Nanobody substitutions at a helix and loop surface of a fungal BTB domain protein

The nanobody covers helices and adjoining loops on a BTB domain-containing protein from the Colletotrichum orchidearum species complex, where nonpolar side chains lie among lysines and acidic residues. All structures and effects on binding described here come from a structure prediction model, not from experiments.

Target sequence: MGNSKTTPRPMAKTCDETATPPGEVPAAVTAASLIEIPIDPDGDLILRAGSELEGAEKAFRVCSNAMRRSSVVWKKMLFGPFKESKPGSGPWIVDLPEDDPRGLEVLLRIIQTNYSKDPPKLSLTELYHLMQLANKYDMISIIPPATASTWVQVVKNLSAKDTAKGSVLAKVLYIAWELG

Starting nanobody: EVQLLESGGGLVQPGGSLRLSCAASGRTFSRHEIGWFRQAPGKGREFVATIFWALGLTYYGDSVKGRFTISRDNSKNTAYLQMNSLRAEDTAVYYCAAERPDTWDWWEDEGDAYWGQGTQVTVSS

In silico complex, binder last:
């Protein structure tokens, strides 16, 4: 048996204290405090989304194990040998600069069961961005069937309108295909 | 069942470069983590590099970081290992591996994988 646990040892890299000194940030940006949204107030992980997008960046406190259970992509990213895994010391913060904060928030609340009843209503554009994120993180299957049915009906109603246009119709078709 | 076909091995001088390819047949790689491992004579198998199927996540063994680059092209069902600045200690049989579905601890344990037959890389003057 030449194959032992020591052959693949990338997990040891999560404790590298020299891995990422905080980069210099523009003075005008770092003074703004980023309000933490406690999806799980007892969570061990902070996701910061949207810094490269128009609109407000948001930070979400979440449970890392809920992320792991929701998606093999989150599981590999957060619990594999990658830089996003838990650091050896200090807070666990993962930057998601290209991810839409609104769509991410809805998905995070779904996996934490934070909605006391139905999730909030979403515009077509919000739902489209959410579906792009769900696909990116392999989270389509965690959308509850009743929620998925509701969203499918909304996009069907939009596609039946006489005013449906090319970009609207493309979004409708994408959403219906992913949920359908 | 995935069958893996490595190619690109050979004899190269120190400081030279080689590019290894790992092509899948029978099934697509699109949802498999792909890794490269190597085994020098008389030694155990050593991790070289891995690439996950989403988000462009890669990781490298300390002995090759900075010199080797792993990549994948899912449209060609192929993964690559670009090896630069080769040294005598890189001499080994290089194996491509694909993670079996549902393997949770592929990294920490002796997880199951589909393995290629290996390709010889020899770095010698």
């Amino acid at each position: 048996m030449g194959n032992s646990k020591t052959t693949p040892r990338p997990m040891a890299k999560t404790c590298d204290e020299t891995a990422t000194p905080p980069g210099e940030v523009p003075a005008a940006v770092t003074a703004a405090s980023l309000i933490e949204i406690p999806i799980d107030p007892d969570g061990d992980l902070i996701l910061r989304a949207g810094s490269e997008l128009e609109g407000a960046e948001k930070a979400f406190r979440v449970c890392s194990n809920a992320m792991r259970r929701s998606s093999v992509v989150w599981k590999k990213m957060l619990f594999g040998p990658f830089k996003e895994s838990k650091p050896g010391s200090g807070p666990w913060i993962v930057d998601l600069p290209e991810d839409d904060p609104r769509g991410l928030e809805v998905l995070l609340r779904i996996i934490q069961t934070n909605y006391s009843k139905d999730p909030p209503k979403l515009s077509l554009t919000e739902l489209y961005h959410l579906m792009q994120l769900a696909n990116k993180y392999d989270m389509i299957s965690i959308i509850p069937p009743a929620t998925a049915s509701t969203w499918v009906q909304v996009v069907k109603n939009l596609s039946a309108k006489d005013t449906a246009k090319g970009s609207v119709l493309a979004k409708v078709l994408y959403i219906a295909w992913e949920l359908g | 069942e995935v069958q893996l076909l490595e190619s690109g091995g050979g004899l190269v001088q120190p400081g030279g470069s080689l590019r290894l390819s790992c092509a899948a047949s029978g099934r697509t790689f699109s949802r498999h983590e792909i890794g490269w491992f190597r085994q020098a004579p008389g030694k155990g198998r050593e991790f070289v590099a891995t690439i996950f199927w989403a988000l462009g996540l890669t990781y490298y063994g300390d002995s090759v970081k900075g010199r080797f680059t792993i990549s994948r092209d899912n449209s060609k069902n192929t993964a690559y290992l670009q090896m630069n600045s080769l040294r005598a200690e890189d001499t080994a049989v290089y194996y491509c591996a694909a993670e079996r579905p549902d393997t949770w601890d592929w990294w920490e344990d002796e997880g199951d994988a589909y393995w290629g037959q290996g390709t010889q890389v020899t770095v010698s003057s």

Numbering is sequential along each chain, not by an antibody scheme. Initially, the binder's CDR2 covers target V73, M77, P81 and F82. Binder E33 and E99 form salt bridges with target K76, and binder R31 with target D138. All substitutions are in the binder, and each mutant is built on and compared with the running best.

R31->T + Y59->H is more likely to bind than the start, by the model. In CDR1, T31 trades the salt bridge with target D138 for packing. In CDR2, H59 keeps tyrosine's contacts with target P81 and F82 and adds a hydrogen bond to the P81 backbone. The pose shifts, bringing binder E33 and F52 against target F82. A closer fit to this loop may explain the gain, and both substitutions are carried forward.

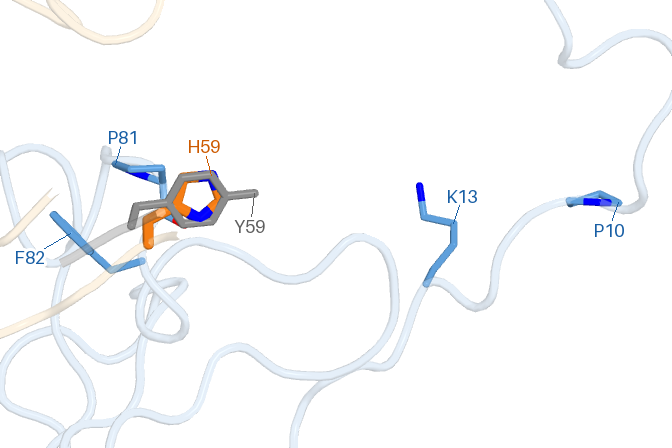
Binder Y59->H, old side chain gray and new orange, with target P10, K13, P81 and F82 in blue. Here and below, any dashes link polar atoms that lie close in one sampled model; the discussion ignores those that don't recur across predictions.

With L57->F + E99->K, predicted binding becomes far less likely, and no reliable pose emerges. Binder L57 lies against target M77, F82 and E84, where a ring may be too bulky, while lysine at 99 would face the like charge of target K76.

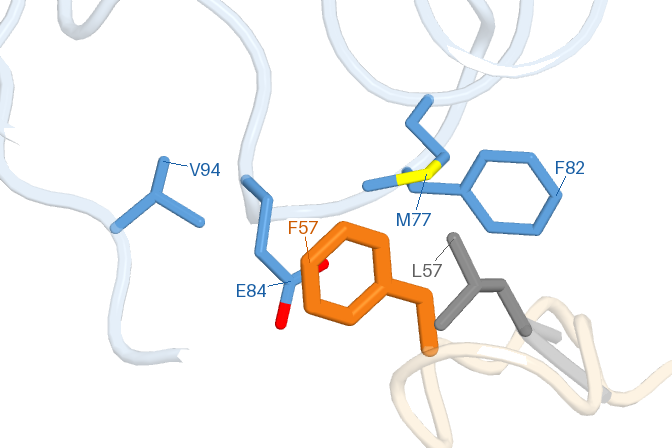
L57->F beside target M77, F82, E84 and V94.

The model rates F52->A + L57->M far less likely to bind and cannot place it with confidence. Alanine removes the ring resting on target V73, K76 and F82, plausibly leaving a gap that a flexible methionine nearby cannot fill.

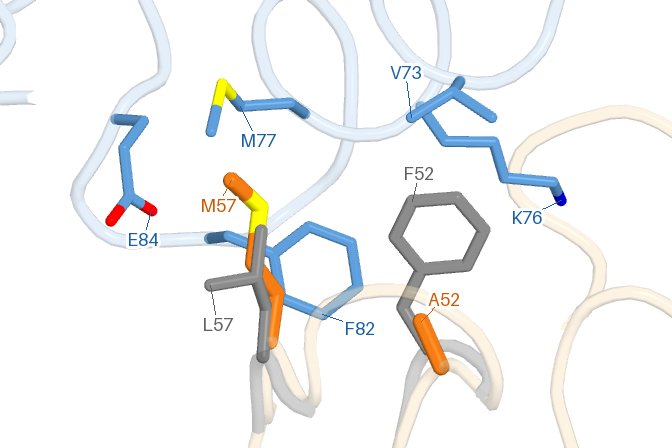
F52->A + L57->M overlaid on the earlier pose, with target V73, K76, M77, F82 and E84.

L55->G + H59->Y is also far less likely to bind, and its modelled position is uncertain. Glycine cannot reproduce leucine's packing against target V73, M77, K136 and Y137, and tyrosine may forfeit the hydrogen bond to target P81.

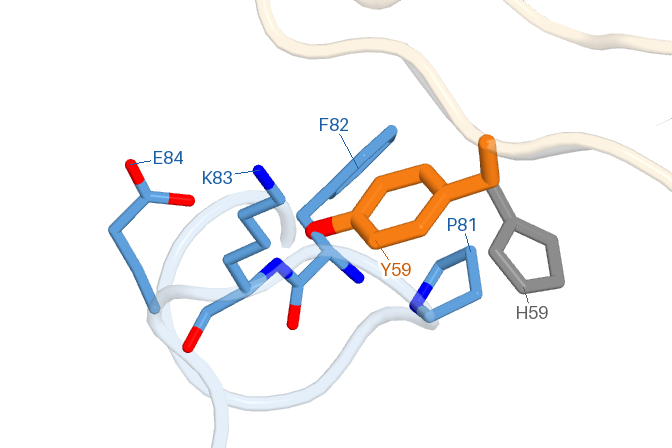
H59->Y overlaid on the earlier pose, with target P81, F82, K83 and E84.

For L55->E + W107->I, the computed likelihood of binding falls steeply, without a dependable pose. Glutamate would bring a charge into leucine's largely nonpolar site, probably at a cost in desolvation, while isoleucine replaces the ring lying on target P81.

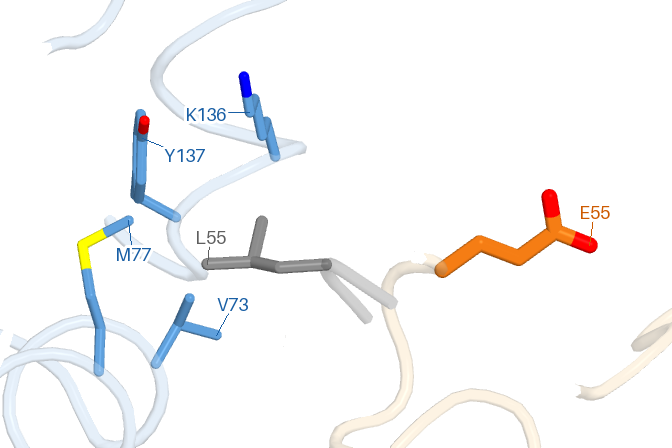
L55->E on the earlier pose, among target V73, M77, K136 and Y137.

T31->E + W107->V is much less likely to bind, by the model, which settles on no clear arrangement. Glutamate may be repelled by target D138, which threonine touches, and valine offers target P81 less surface than tryptophan.

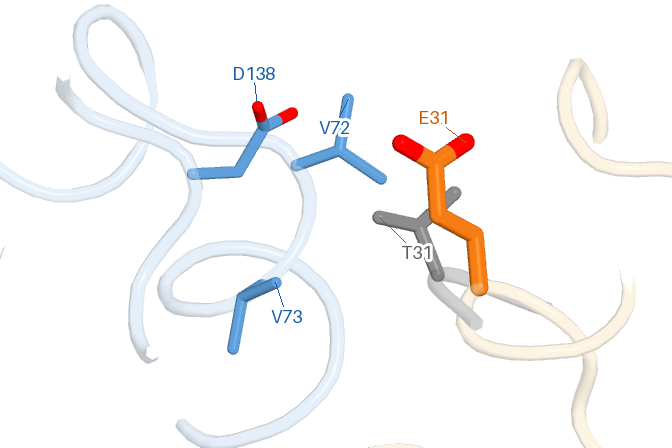
T31->E near target V72, V73 and D138.

E99->D + W104->Q, both in CDR3, makes binding more likely in the model. The shorter D99 keeps the salt bridge with target K76. Q104 retains tryptophan's contact with target K75 and adds packing and a backbone hydrogen bond at target F79. As the pose shifts, binder D102 and T103 gain backbone hydrogen bonds to target K75 and K76, respectively, suggesting that smaller side chains let CDR3 settle closer. This mutant becomes the running best.

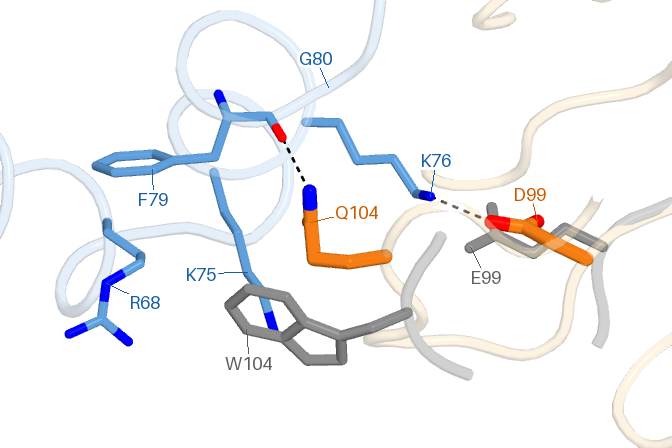
E99->D + W104->Q with target R68, K75, K76, F79 and G80.

L55->G + L57->N is predicted to be far less likely to bind and lacks a trustworthy pose. Both leucines touch target M77, so glycine and a polar amide probably strip away much of its hydrophobic cover.

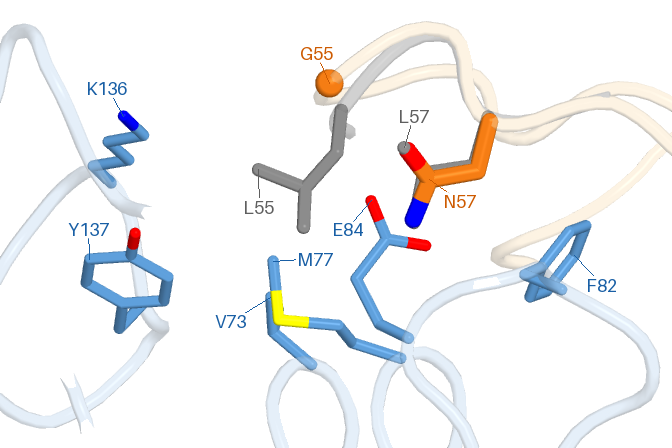
L55->G + L57->N on the earlier pose, with target V73, M77, F82, E84, K136 and Y137.

After L57->I + D99->N, binding is again far less likely, by the model, and placement is unresolved. Neutral asparagine cannot keep the salt bridge with target K76, and isoleucine changes the shape presented to target M77, F82 and E84.

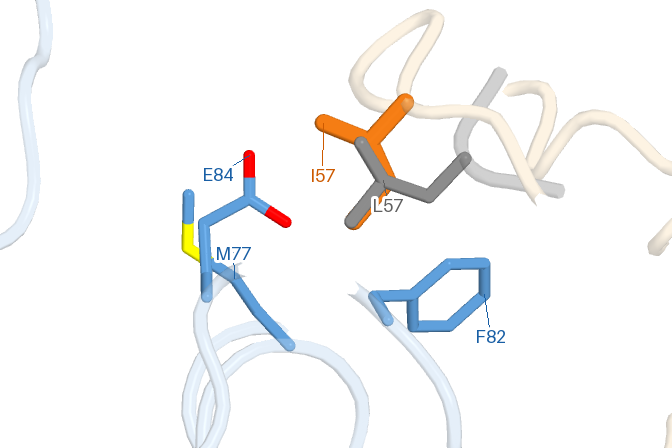
L57->I beside target M77, F82 and E84.

The model finds F52->I + L57->I less likely to bind. I52 keeps target K76 and F82 but exchanges V73 for M77. Binder T50 reaches target F82, yet the backbone hydrogen bonds of binder D102 and T103 disappear, which may explain the decline. I57 preserves leucine's contacts, hinting that D99->N is the larger problem in the preceding mutant.

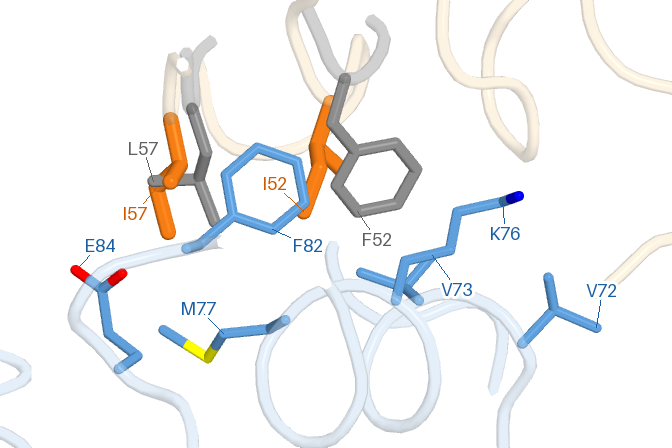
F52->I + L57->I with target V72, V73, K76, M77, F82 and E84.

F52->W + L55->I leaves the nanobody far less likely to bind, with no convincing pose in the model. Both original residues touch target V73, where a larger ring and a beta-branched neighbour may fit poorly despite being hydrophobic.

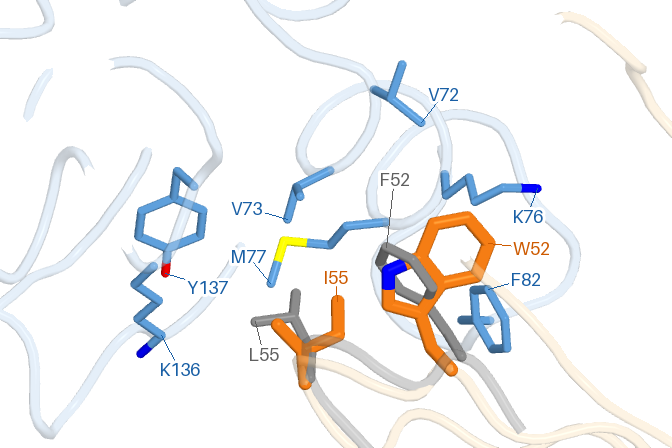
F52->W + L55->I on the earlier pose, with target residues including V73, M77, F82 and Y137.

H59->Y + Q104->D lowers the predicted likelihood of binding. Tyrosine still rests on target P81 and F82. D104 gains a salt bridge with target K75 but gives up glutamine's contacts with target F79, and binder D102 and T103 lose their backbone hydrogen bonds. The new charge pair apparently does not compensate.

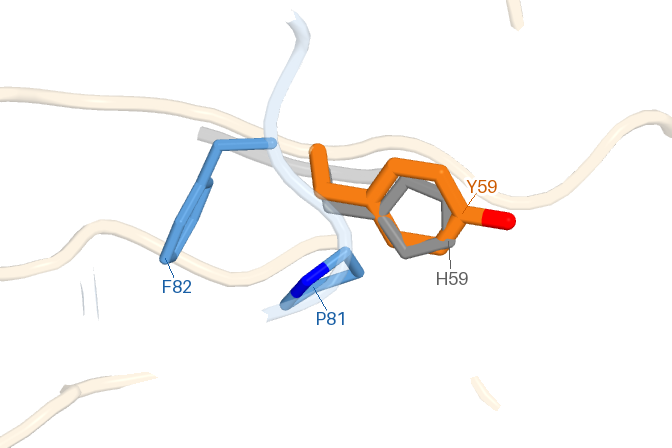
H59->Y against target P81 and F82.

By the model, F52->P + L57->I is far less likely to bind and cannot be positioned reliably. It differs from the double isoleucine mutant only at 52, so proline accounts for the further drop, perhaps by distorting the CDR2 backbone.

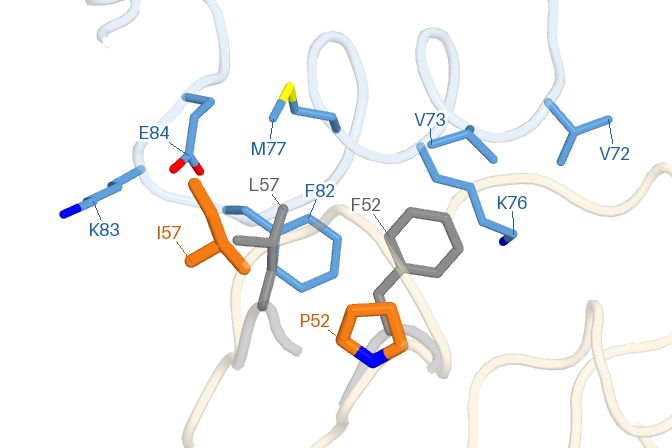
F52->P + L57->I on the earlier pose, with target residues including V73, K76, M77 and F82.

T31->R + W107->S is less likely to bind, according to the model. Arginine restores the salt bridge with target D138, replacing a threonine that now touches target V72. However, serine only grazes target P81, and binder D102 loses its backbone hydrogen bond to target K75. These losses may outweigh the bridge.

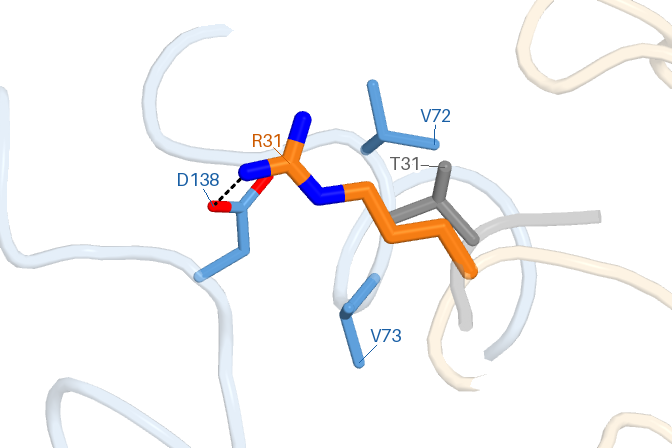
T31->R near target V72, V73 and D138.

With E33->F + H59->I, modelled binding is far less likely and the pose is in doubt. Phenylalanine removes a salt bridge with target K76 and adds bulk, while isoleucine replaces the flat ring against target P81 and F82. Either could be responsible.

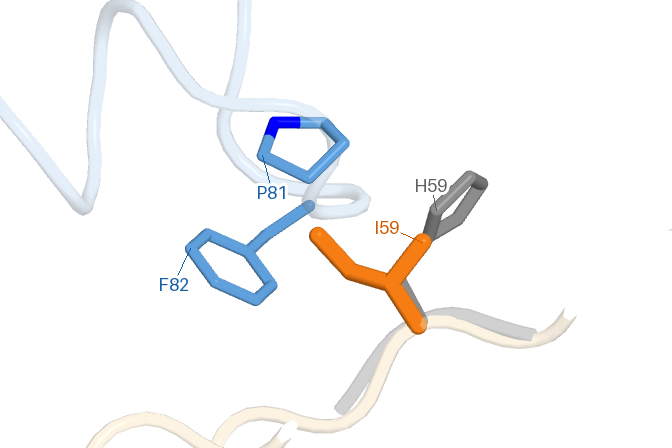
H59->I on the earlier pose, beside target P81 and F82.

F52->L + W107->T is more likely to bind, by the model, and is kept. L52 exchanges target V73 for M77 while retaining K76 and F82, and T107 still contacts target P81. Binder T50 meets target F82, binder P101 meets target V72, and binder R100 gains a backbone hydrogen bond to target K76, although binder E33 loses its salt bridge. Leucine touches the same residues as isoleucine at 52, so those contacts alone do not explain the gain; the seating of CDR3 may.

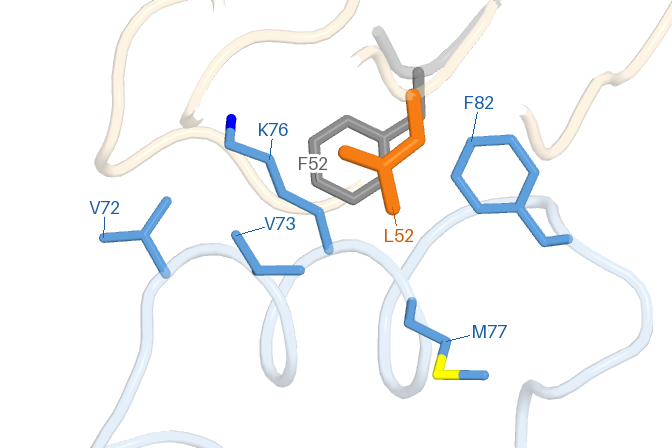
F52->L with target V72, V73, K76, M77 and F82.

The best design overall carries R31->T + F52->L + Y59->H + E99->D + W104->Q + W107->T. By the model, it is far more likely to bind than the start, and its interface is confidently predicted.

Final nanobody: EVQLLESGGGLVQPGGSLRLSCAASGRTFSTHEIGWFRQAPGKGREFVATILWALGLTHYGDSVKGRFTISRDNSKNTAYLQMNSLRAEDTAVYYCAADRPDTQDWTEDEGDAYWGQGTQVTVSS

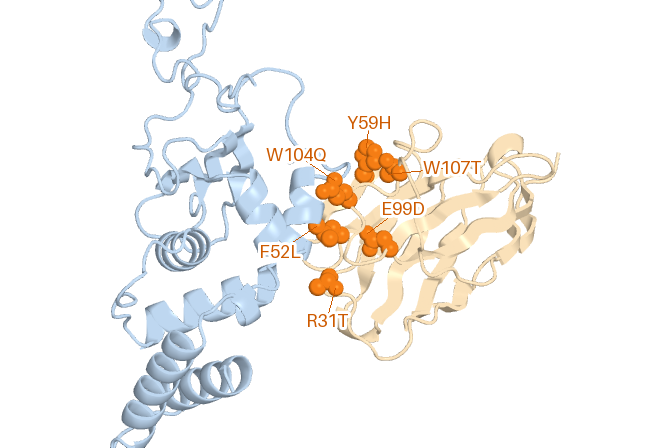
The final complex, with the target pale blue, the binder pale orange and side chains differing from the start as orange spheres.

Against this target, the predictions favor a hydrophobic CDR2, with leucines at binder 52, 55 and 57 covering target V73, M77, F82 and Y137. They favor histidine at binder 59 for the backbone of target P81, aspartate at binder 99 facing target K76, and CDR3 backbone hydrogen bonds to target K75 and K76. Glutamine suits binder 104, where it ends up touching target K75 and hydrogen bonding to target R68, and threonine suffices at binder 31 and 107. Because substitutions come in pairs, these individual preferences are inferences. The predictions disfavor binders with glycine or glutamate at 55, alanine, proline or tryptophan at 52, or no acid at 99, as well as salt bridges gained while CDR3 backbone contacts are lost.